Student: The target is a GntR family transcriptional regulator from Jiangella: MEEEPPSPIEGPGYRWENLADLLAGQIEAGQIPPDAKLPSLRELSETYDVSLNTAKAAVKDLRERGLVVTWHGGGSYAIGPRTKERRDRRLQRPSEDPGDAAPGA

The starting nanobody is: QVQLVESGGGLVQAGGSLRLSCGASGTTFNLPSMGWYRQASGKQRELVASISIFRNTKYADSVKGRFTISRDNAKNTVYLQMNSLKPEDTAVYYCKAALLDGYERDDYWGQGTQVTVSS

Modelled complex:
Amino acid sequence: MEEEPPSPIEGPGYRWENLADLLAGQIEAGQIPPDAKLPSLRELSETYDVSLNTAKAAVKDLRERGLVVTWHGGGSYAIGPRTKERRDRRLQRPSEDPGDAAPGA
Amino acid sequence: QVQLVESGGGLVQAGGSLRLSCGASGTTFNLPSMGWYRQASGKQRELVASISIFRNTKYADSVKGRFTISRDNAKNTVYLQMNSLKPEDTAVYYCKAALLDGYERDDYWGQGTQVTVSS
Repeated sequence: MEEEPPSPIEGPGYRWENLADLLAGQIEAGQIPPDAKLPSLRELSETYDVSLNTAKAAVKDLRERGLVVTWHGGGSYAIGPRTKERRDRRLQRPSEDPGDAAPGA
Repeated sequence: QVQLVESGGGLVQAGGSLRLSCGASGTTFNLPSMGWYRQASGKQRELVASISIFRNTKYADSVKGRFTISRDNAKNTVYLQMNSLKPEDTAVYYCKAALLDGYERDDYWGQGTQVTVSS
């Protein structure tokens, strides 16, 4: 394999891993802003030219990494203040102090 | 704003070759999809070739085997190598790129570069 230095989009891993890493980078850099809605699975599939299952796996990975939350109705959103508050309320954690070991940022 | 700048067009004799380039500026992100469309005088704009950020390619049947699309992700640049050119390849060639900005796809187009193939 020739080419430039390795990046998530050009690595040897599975296509869903590369897509997940690319999107994670965009979320972490703020290119997808906190609390912003991610593209739909169909939009990801069409624009990146990947299968719907690949797009699903990438977004699932982002959820497992804590970078994305998915709400009823199918929308996925980049983690941010509003999505953290909603997720914490849904999980009903007994976090008494906001400054405690509650989720950072 | 993303801006696309094409280069490499011109006049060439049938059987000849040209290489088109299109560089993207105004973004630090790699673009999920880039490609080339063409429009001959009096015709509808048609897809010539496209390439995803993962280098999956698509070609119009009329150019398969003669044209090759490639991209340099570090430079956000797409190339179209056109070999065995025919007079029917004469058209204005437009660079296109797609970016996903949140839940919305934005399409960007260059101003076009003329390719003229003489017999």

Tutor: Every structure and binding effect discussed here is computed, not measured.

Student: Numbering sequentially along each chain, round one edits the binder with Ile53Val in CDR2 and Leu100Pro in CDR3. What happens?

Tutor: The starting design has no reliable pose, so neither old residue has known contacts. Predicted binding is reduced, and both edits are dropped. The variant's placement is also uncertain, leaving no contacts to explain why.

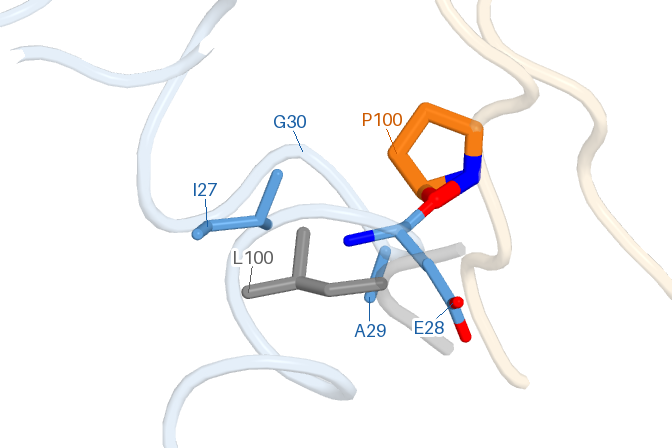
Leu100Pro near target Ile27, Glu28, Ala29 and Gly30, with the old binder overlaid on the new pose (old side chain gray, new orange, target blue). These views use one predicted model apiece and draw its polar contacts as dashes; a bond that most other predictions lack is treated as absent in the text.

Student: Round two tries Ala98Ile and Asp101Ile in CDR3, again without known contacts.

Tutor: The pair is predicted to boost binding and is kept. A credible pose emerges, with Ile98 against target Thr47 and Ile101 against target Gln31 and Ile32. Added nonpolar surface probably helps, though either edit could be responsible.

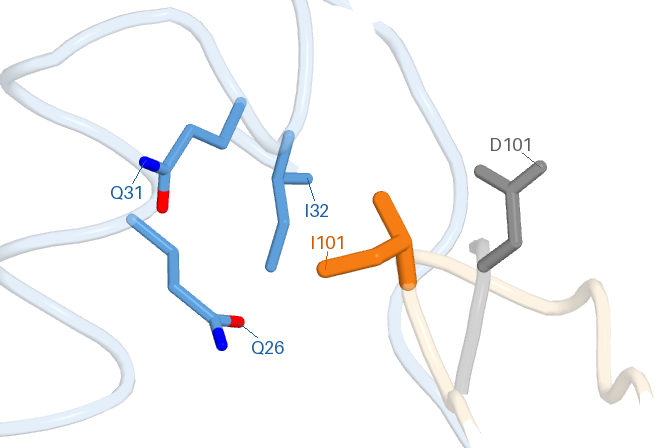
Asp101Ile with target Gln26, Gln31 and Ile32.

Student: What about Phe29Tyr, Ser52Gly and Leu100Ile in round three?

Tutor: Phe29, in CDR1, rests on target Gln31, Ser52 hydrogen-bonds to the backbone of target Tyr48, and Leu100 lies against target Pro39, Glu43 and Thr47. The variant is far inferior by the score and is discarded. No dependable pose remains, and with three contacts disturbed, the cause is unclear.

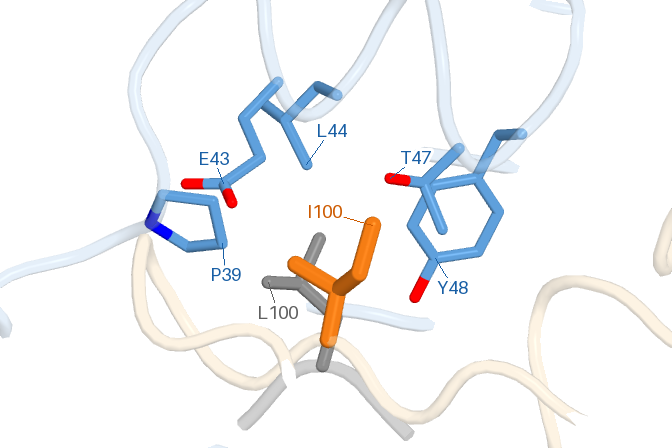
Leu100Ile overlaid on the earlier pose, with target Pro39, Glu43, Leu44, Thr47 and Tyr48.

Student: Round four makes Tyr103Thr and Arg105Lys. What do those residues touch?

Tutor: Tyr103 leans on target Lys37 and shares a backbone hydrogen bond with it, while Arg105 grazes target Glu43. Predicted binding is improved, so both edits carry forward. Thr103 still meets Lys37, without that bond, Lys105 brushes target Thr47, and binder Asn56 stops packing against target Asp49. These contacts don't explain the gain.

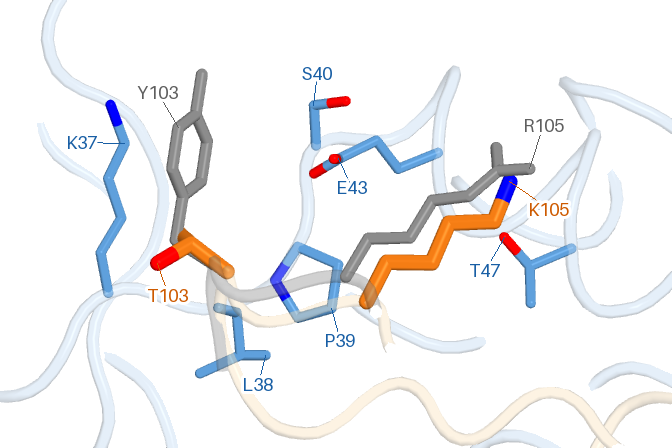
Tyr103Thr and Arg105Lys with target Lys37, Pro39, Glu43 and Thr47.

Student: Round five applies Ile101Asp and Lys105Arg, restoring two starting residues.

Tutor: Ile101 now contacts target Gln26, Gln31 and Ile32, and Lys105 skims target Thr47. Predicted binding is sharply reduced, the pose becomes unreliable, and the edits are dropped. Arg105 was compatible with a pose earlier, so I suspect the charged Asp101, which would pay to shed water against this patch.

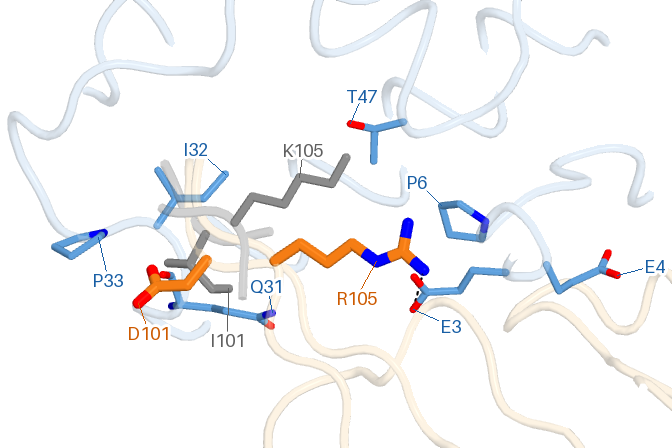
Ile101Asp and Lys105Arg with target Gln31, Ile32, Pro33 and Thr47.

Student: How do Ser33His, Phe54Thr and Asn56Gln fare in round six?

Tutor: Ser33 lightly touches target Thr47, and Asn56 hydrogen-bonds to the backbone of target Asp49. Phe54, in CDR2, nestles among target Ile9, Arg15, Asn18, Leu19, Tyr48 and Val50. The set is predicted to diminish binding greatly and is rejected, with no trustworthy pose. Threonine probably underfills that pocket, though the other edits may contribute.

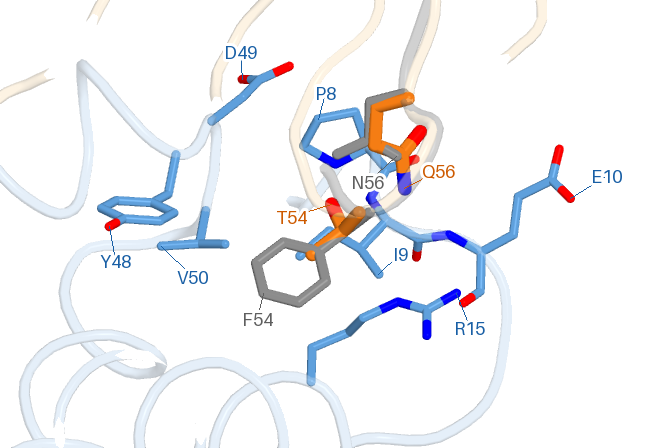
Phe54Thr and Asn56Gln overlaid on the earlier pose, with target Ile9, Arg15, Tyr48, Asp49 and Val50.

Student: Round seven puts Phe54Trp in that pocket, with Lys105Asn at the light contact with target Thr47.

Tutor: This is far inferior by the score and is not kept. The binder again has no secure placement. Tryptophan may be too bulky, although Asn105 isn't tested separately.

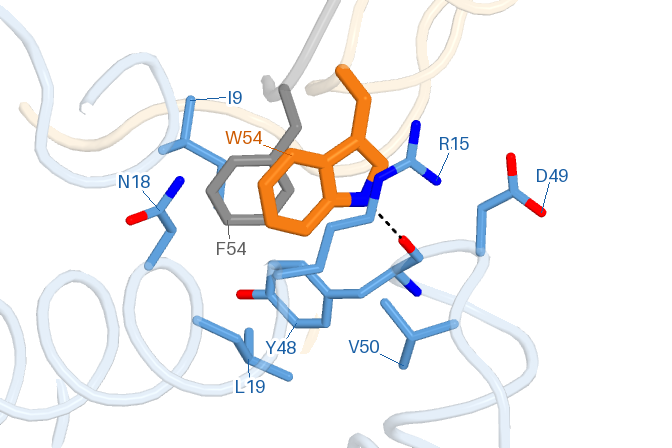
Phe54Trp with target Ile9, Arg15, Asn18, Leu19, Tyr48 and Val50.

Student: In round eight, Ser33Thr and Ile98His replace two residues that just reach target Thr47. And?

Tutor: Predicted binding is reduced, so neither stays. Yet Thr33 hydrogen-bonds to the backbone of Thr47, His98 presses against Thr47, and binder Lys105 meets target Glu43. Burying polar histidine might cost more than it returns, but the contacts alone don't account for the loss.

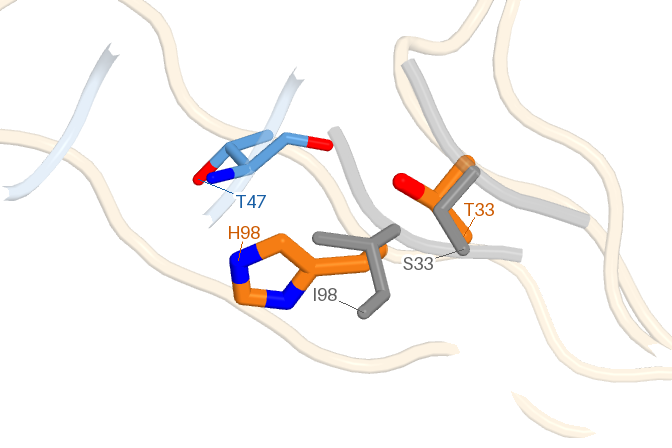
Ser33Thr and Ile98His with target Thr47.

Student: Round nine combines Asn30Pro and Ile53Val.

Tutor: Asn30 grazes target Leu22, and Ile53 rests on target Tyr48. Predicted binding is essentially unchanged, and the best design so far remains round four's. Pro30 settles against Leu22 and Val53 against target Ile9 and Tyr48, while binder Asn56 and Leu100 gain packing with target Asp49 and Leu44, respectively. Both edits seem tolerated, unless their effects cancel.

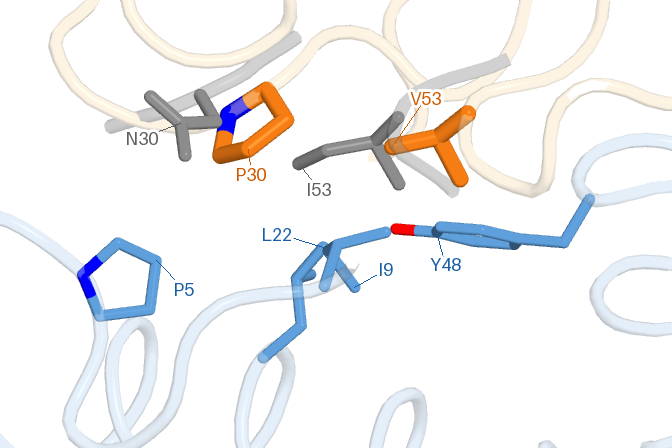
Ile53Val and Asn30Pro with target Ile9, Leu22 and Tyr48.

Student: Round ten pairs Asn30Pro with Ser52Ala and Asp106Thr.

Tutor: Asn30 grazes target Leu22, Ser52 now only skims target Tyr48 and Asp49, and Asp106 has no stable contact. The trio is superior by the score and is adopted. The edited positions touch much as before. Elsewhere, binder Asn56 gains a hydrogen bond and packing with Asp49, Leu100 reaches target Leu44, and Phe54 loses Tyr48. Subtle loop repositioning may be the reason, but no single edit can be credited.

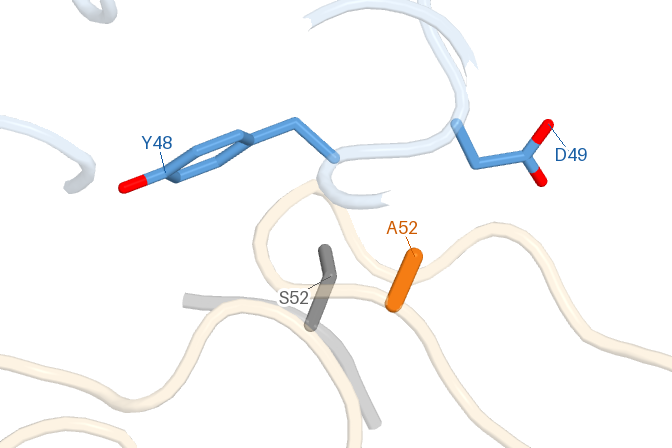
Ser52Ala with target Tyr48 and Asp49.

Student: What follows from Ala52Pro, Ile53Tyr and Gly102Thr in round eleven?

Tutor: Ala52 sits lightly by target Tyr48 and Asp49, Ile53 contacts target Ile9 and Tyr48, and Gly102 skirts target Lys37, Leu38, Pro39 and Glu43. Predicted binding is greatly reduced, and all three are dropped. The pose is no longer credible, perhaps because larger residues crowd these spots or proline distorts CDR2.

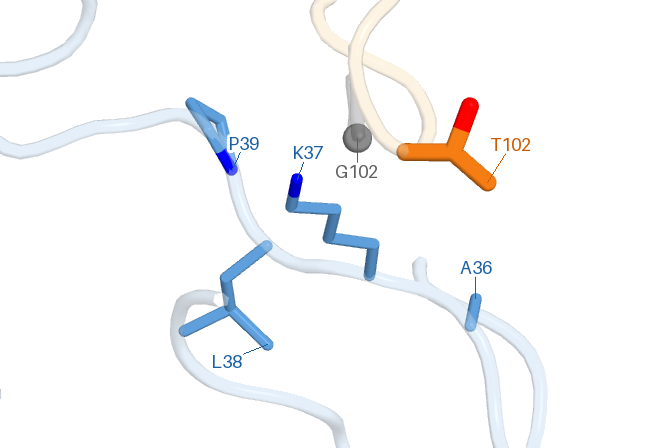
Gly102Thr with target Ala36, Lys37, Leu38 and Pro39.

Student: Round twelve brings Phe54Tyr and Leu100Asn.

Tutor: Phe54 occupies its pocket, and Leu100 covers target Pro39, Glu43, Leu44 and Thr47. These edits are predicted to diminish binding severely and are discarded. No reliable pose results. Both put polar groups on nonpolar contacts, a plausible cost, though shape may matter too, since the other replacements at these positions also came with losses.

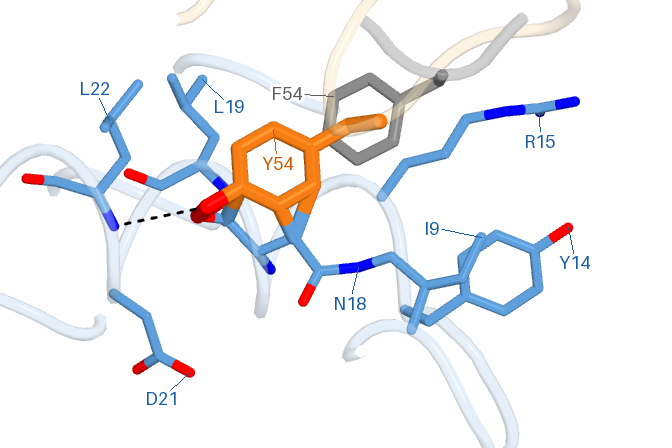
Phe54Tyr with target Ile9, Arg15, Asn18 and Leu19.

Student: And Thr27Leu, Phe29His and Ile101Ser in round thirteen?

Tutor: Thr27 brushes target Gln31, and Ile101 packs against it. Phe29 spreads over target Leu22, Gly25, Gln26, Ala29 and Gln31. The variant is far inferior by the score and is set aside. Leu27 has no lasting contact, His29 retains only Gln26 and Gln31, and Ser101 hydrogen-bonds to the backbone of Gln31. That bond apparently cannot replace the lost nonpolar packing.

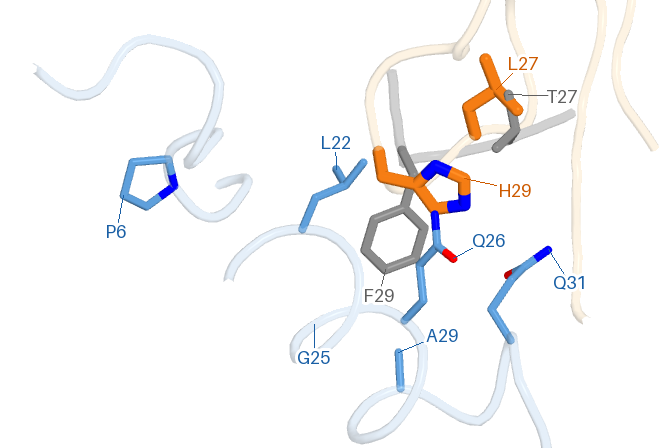
Phe29His and Thr27Leu with target Leu22, Gly25, Gln26, Ala29 and Gln31.

Student: Round fourteen changes CDR3 with Leu99Ser, Gly102Ala and Glu104Ile.

Tutor: Leu99 and Glu104 make no steady contact, while Gly102 skirts target residues 37 to 39 and Glu43. Predicted binding is improved, making this the best design so far. Ser99 and Ile104 also lack steady contacts, and Ala102 lightly touches target Ile32, Ala36, Lys37, Leu38 and Pro39. Its methyl may fit snugly or steady the loop, but such faint contacts leave the cause open.

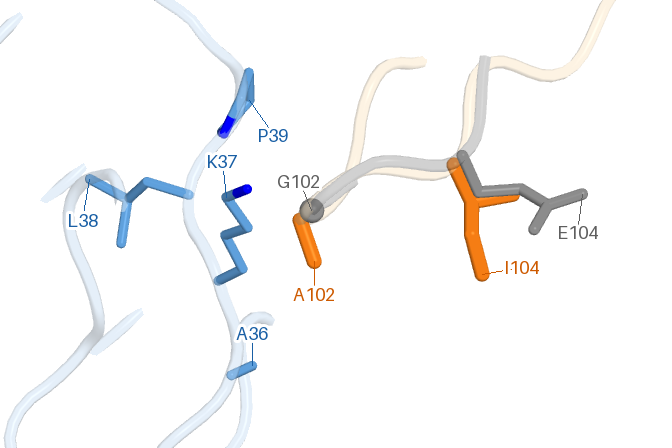
Gly102Ala and Glu104Ile with target Ala36, Lys37, Leu38 and Pro39.

Student: Round fifteen tests Thr28Ser, Pro32Ile and Ile53Thr.

Tutor: Thr28 has no stable contact, Pro32 lies on target Thr47 and Tyr48, and Ile53 on target Ile9 and Tyr48. Predicted binding is much reduced, and the edits are rejected. The binder takes a different pose, with its Ile32 against target Pro8, Thr53 just reaching Pro8, and Ser28 free. Losing the nonpolar fit around Tyr48 probably dislodges it.

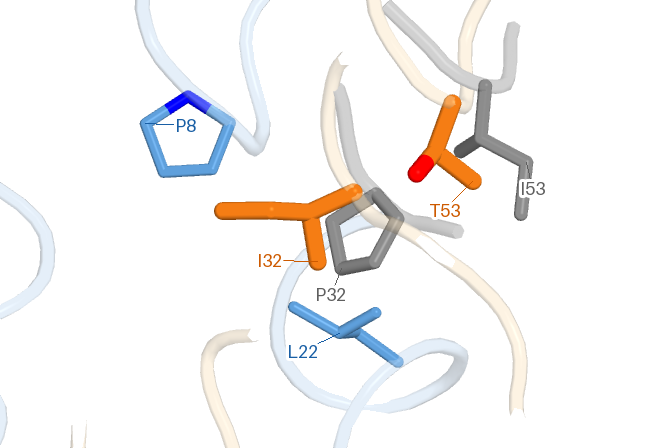
Pro32Ile and Ile53Thr near target Pro8 and Leu22, with the old binder overlaid on the new pose.

Student: What do Ser33Leu, Arg55Tyr and Ile98Phe do in round sixteen?

Tutor: Ser33 and Ile98 graze target Thr47, and Arg55 forms a salt bridge with target Glu10. The set is inferior by the score and is dropped. The pose shifts: Leu33 meets target Pro6, Phe98 meets target Pro5, and Tyr55 has no steady partner. Binder Pro32 trades Thr47 and Tyr48 for target Pro8, and Phe29 loses target Leu22, while Thr27 and Phe54 gain target Gln31 and Asp21, respectively. Crowding near Thr47 and the missing salt bridge are both plausible causes.

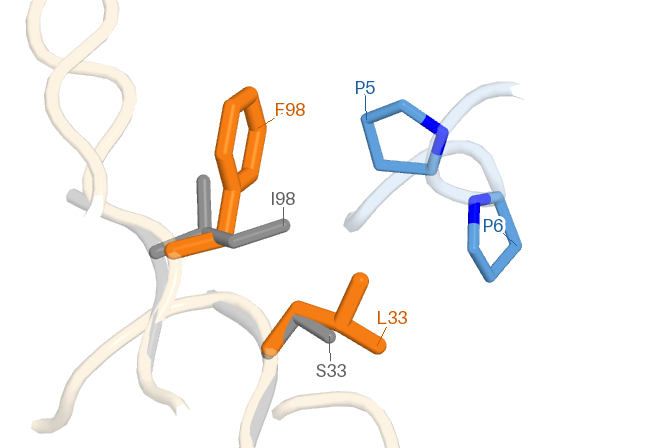
Ser33Leu and Ile98Phe near target Pro5 and Pro6, with the old binder overlaid on the new pose.

Student: Round seventeen makes Phe29Leu and Pro30Ala.

Tutor: Phe29 spans the target surface from Leu22 to Gln31, and Pro30 brushes target Ile9 and Leu22. The pair is predicted to diminish binding and is not kept. Leu29 holds only Gln31, and Ala30 only grazes Ile9. Leucine probably cannot cover the surface as the flat ring does.

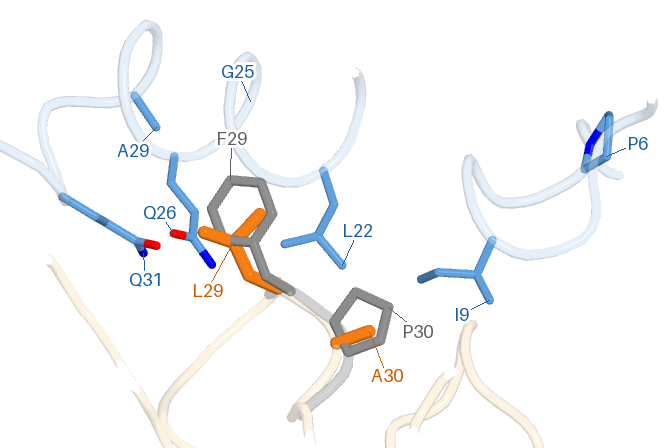
Phe29Leu and Pro30Ala with target Ile9, Leu22, Gly25, Gln26, Ala29 and Gln31.

Student: Which design is best overall?

Tutor: Round fourteen's, which also carries the edits from rounds two, four and ten. Its predicted binding is greatly improved over the start, with moderate confidence in the interface. Its sequence is: QVQLVESGGGLVQAGGSLRLSCGASGTTFPLPSMGWYRQASGKQRELVASIAIFRNTKYADSVKGRFTISRDNAKNTVYLQMNSLKPEDTAVYYCKAISLIATIKTDYWGQGTQVTVSS

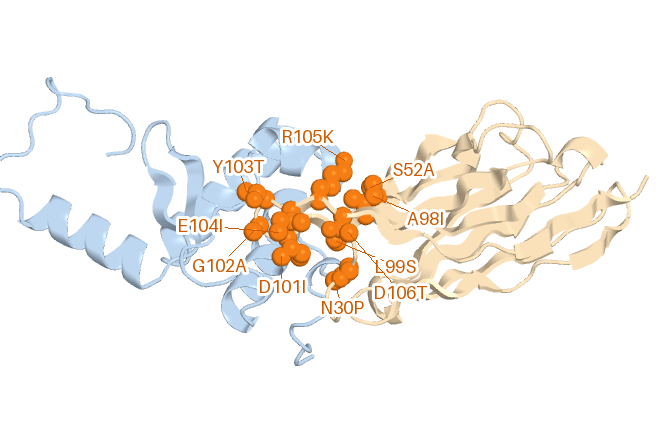
The final complex, with the target pale blue, the binder pale orange and side chains that differ from the start as orange spheres.

Student: What does this target want from a binder?

Tutor: The predictions favor well-fitted nonpolar side chains: Phe54 in the pocket by target Ile9, Leu19 and Val50, Phe29 along target Leu22 to Gln31, and Leu100 over target Pro39, Leu44 and Thr47. Pro32 and a branched nonpolar residue at 53 flank target Tyr48, Ile101 meets target Gln31, and Thr103 meets target Lys37.

Polar contacts complete the modelled interface. Binder Arg55 and framework Asn73 engage target Glu10, and Asn56 hydrogen-bonds to target Arg15 and Asp49.

The predictions also favor keeping binder positions 33, 52 and 102 small. They argue against replacing either phenylalanine or Leu100, putting polar residues at 101, or placing rings at 98. Since edits always came in groups, these single-position preferences remain inferences.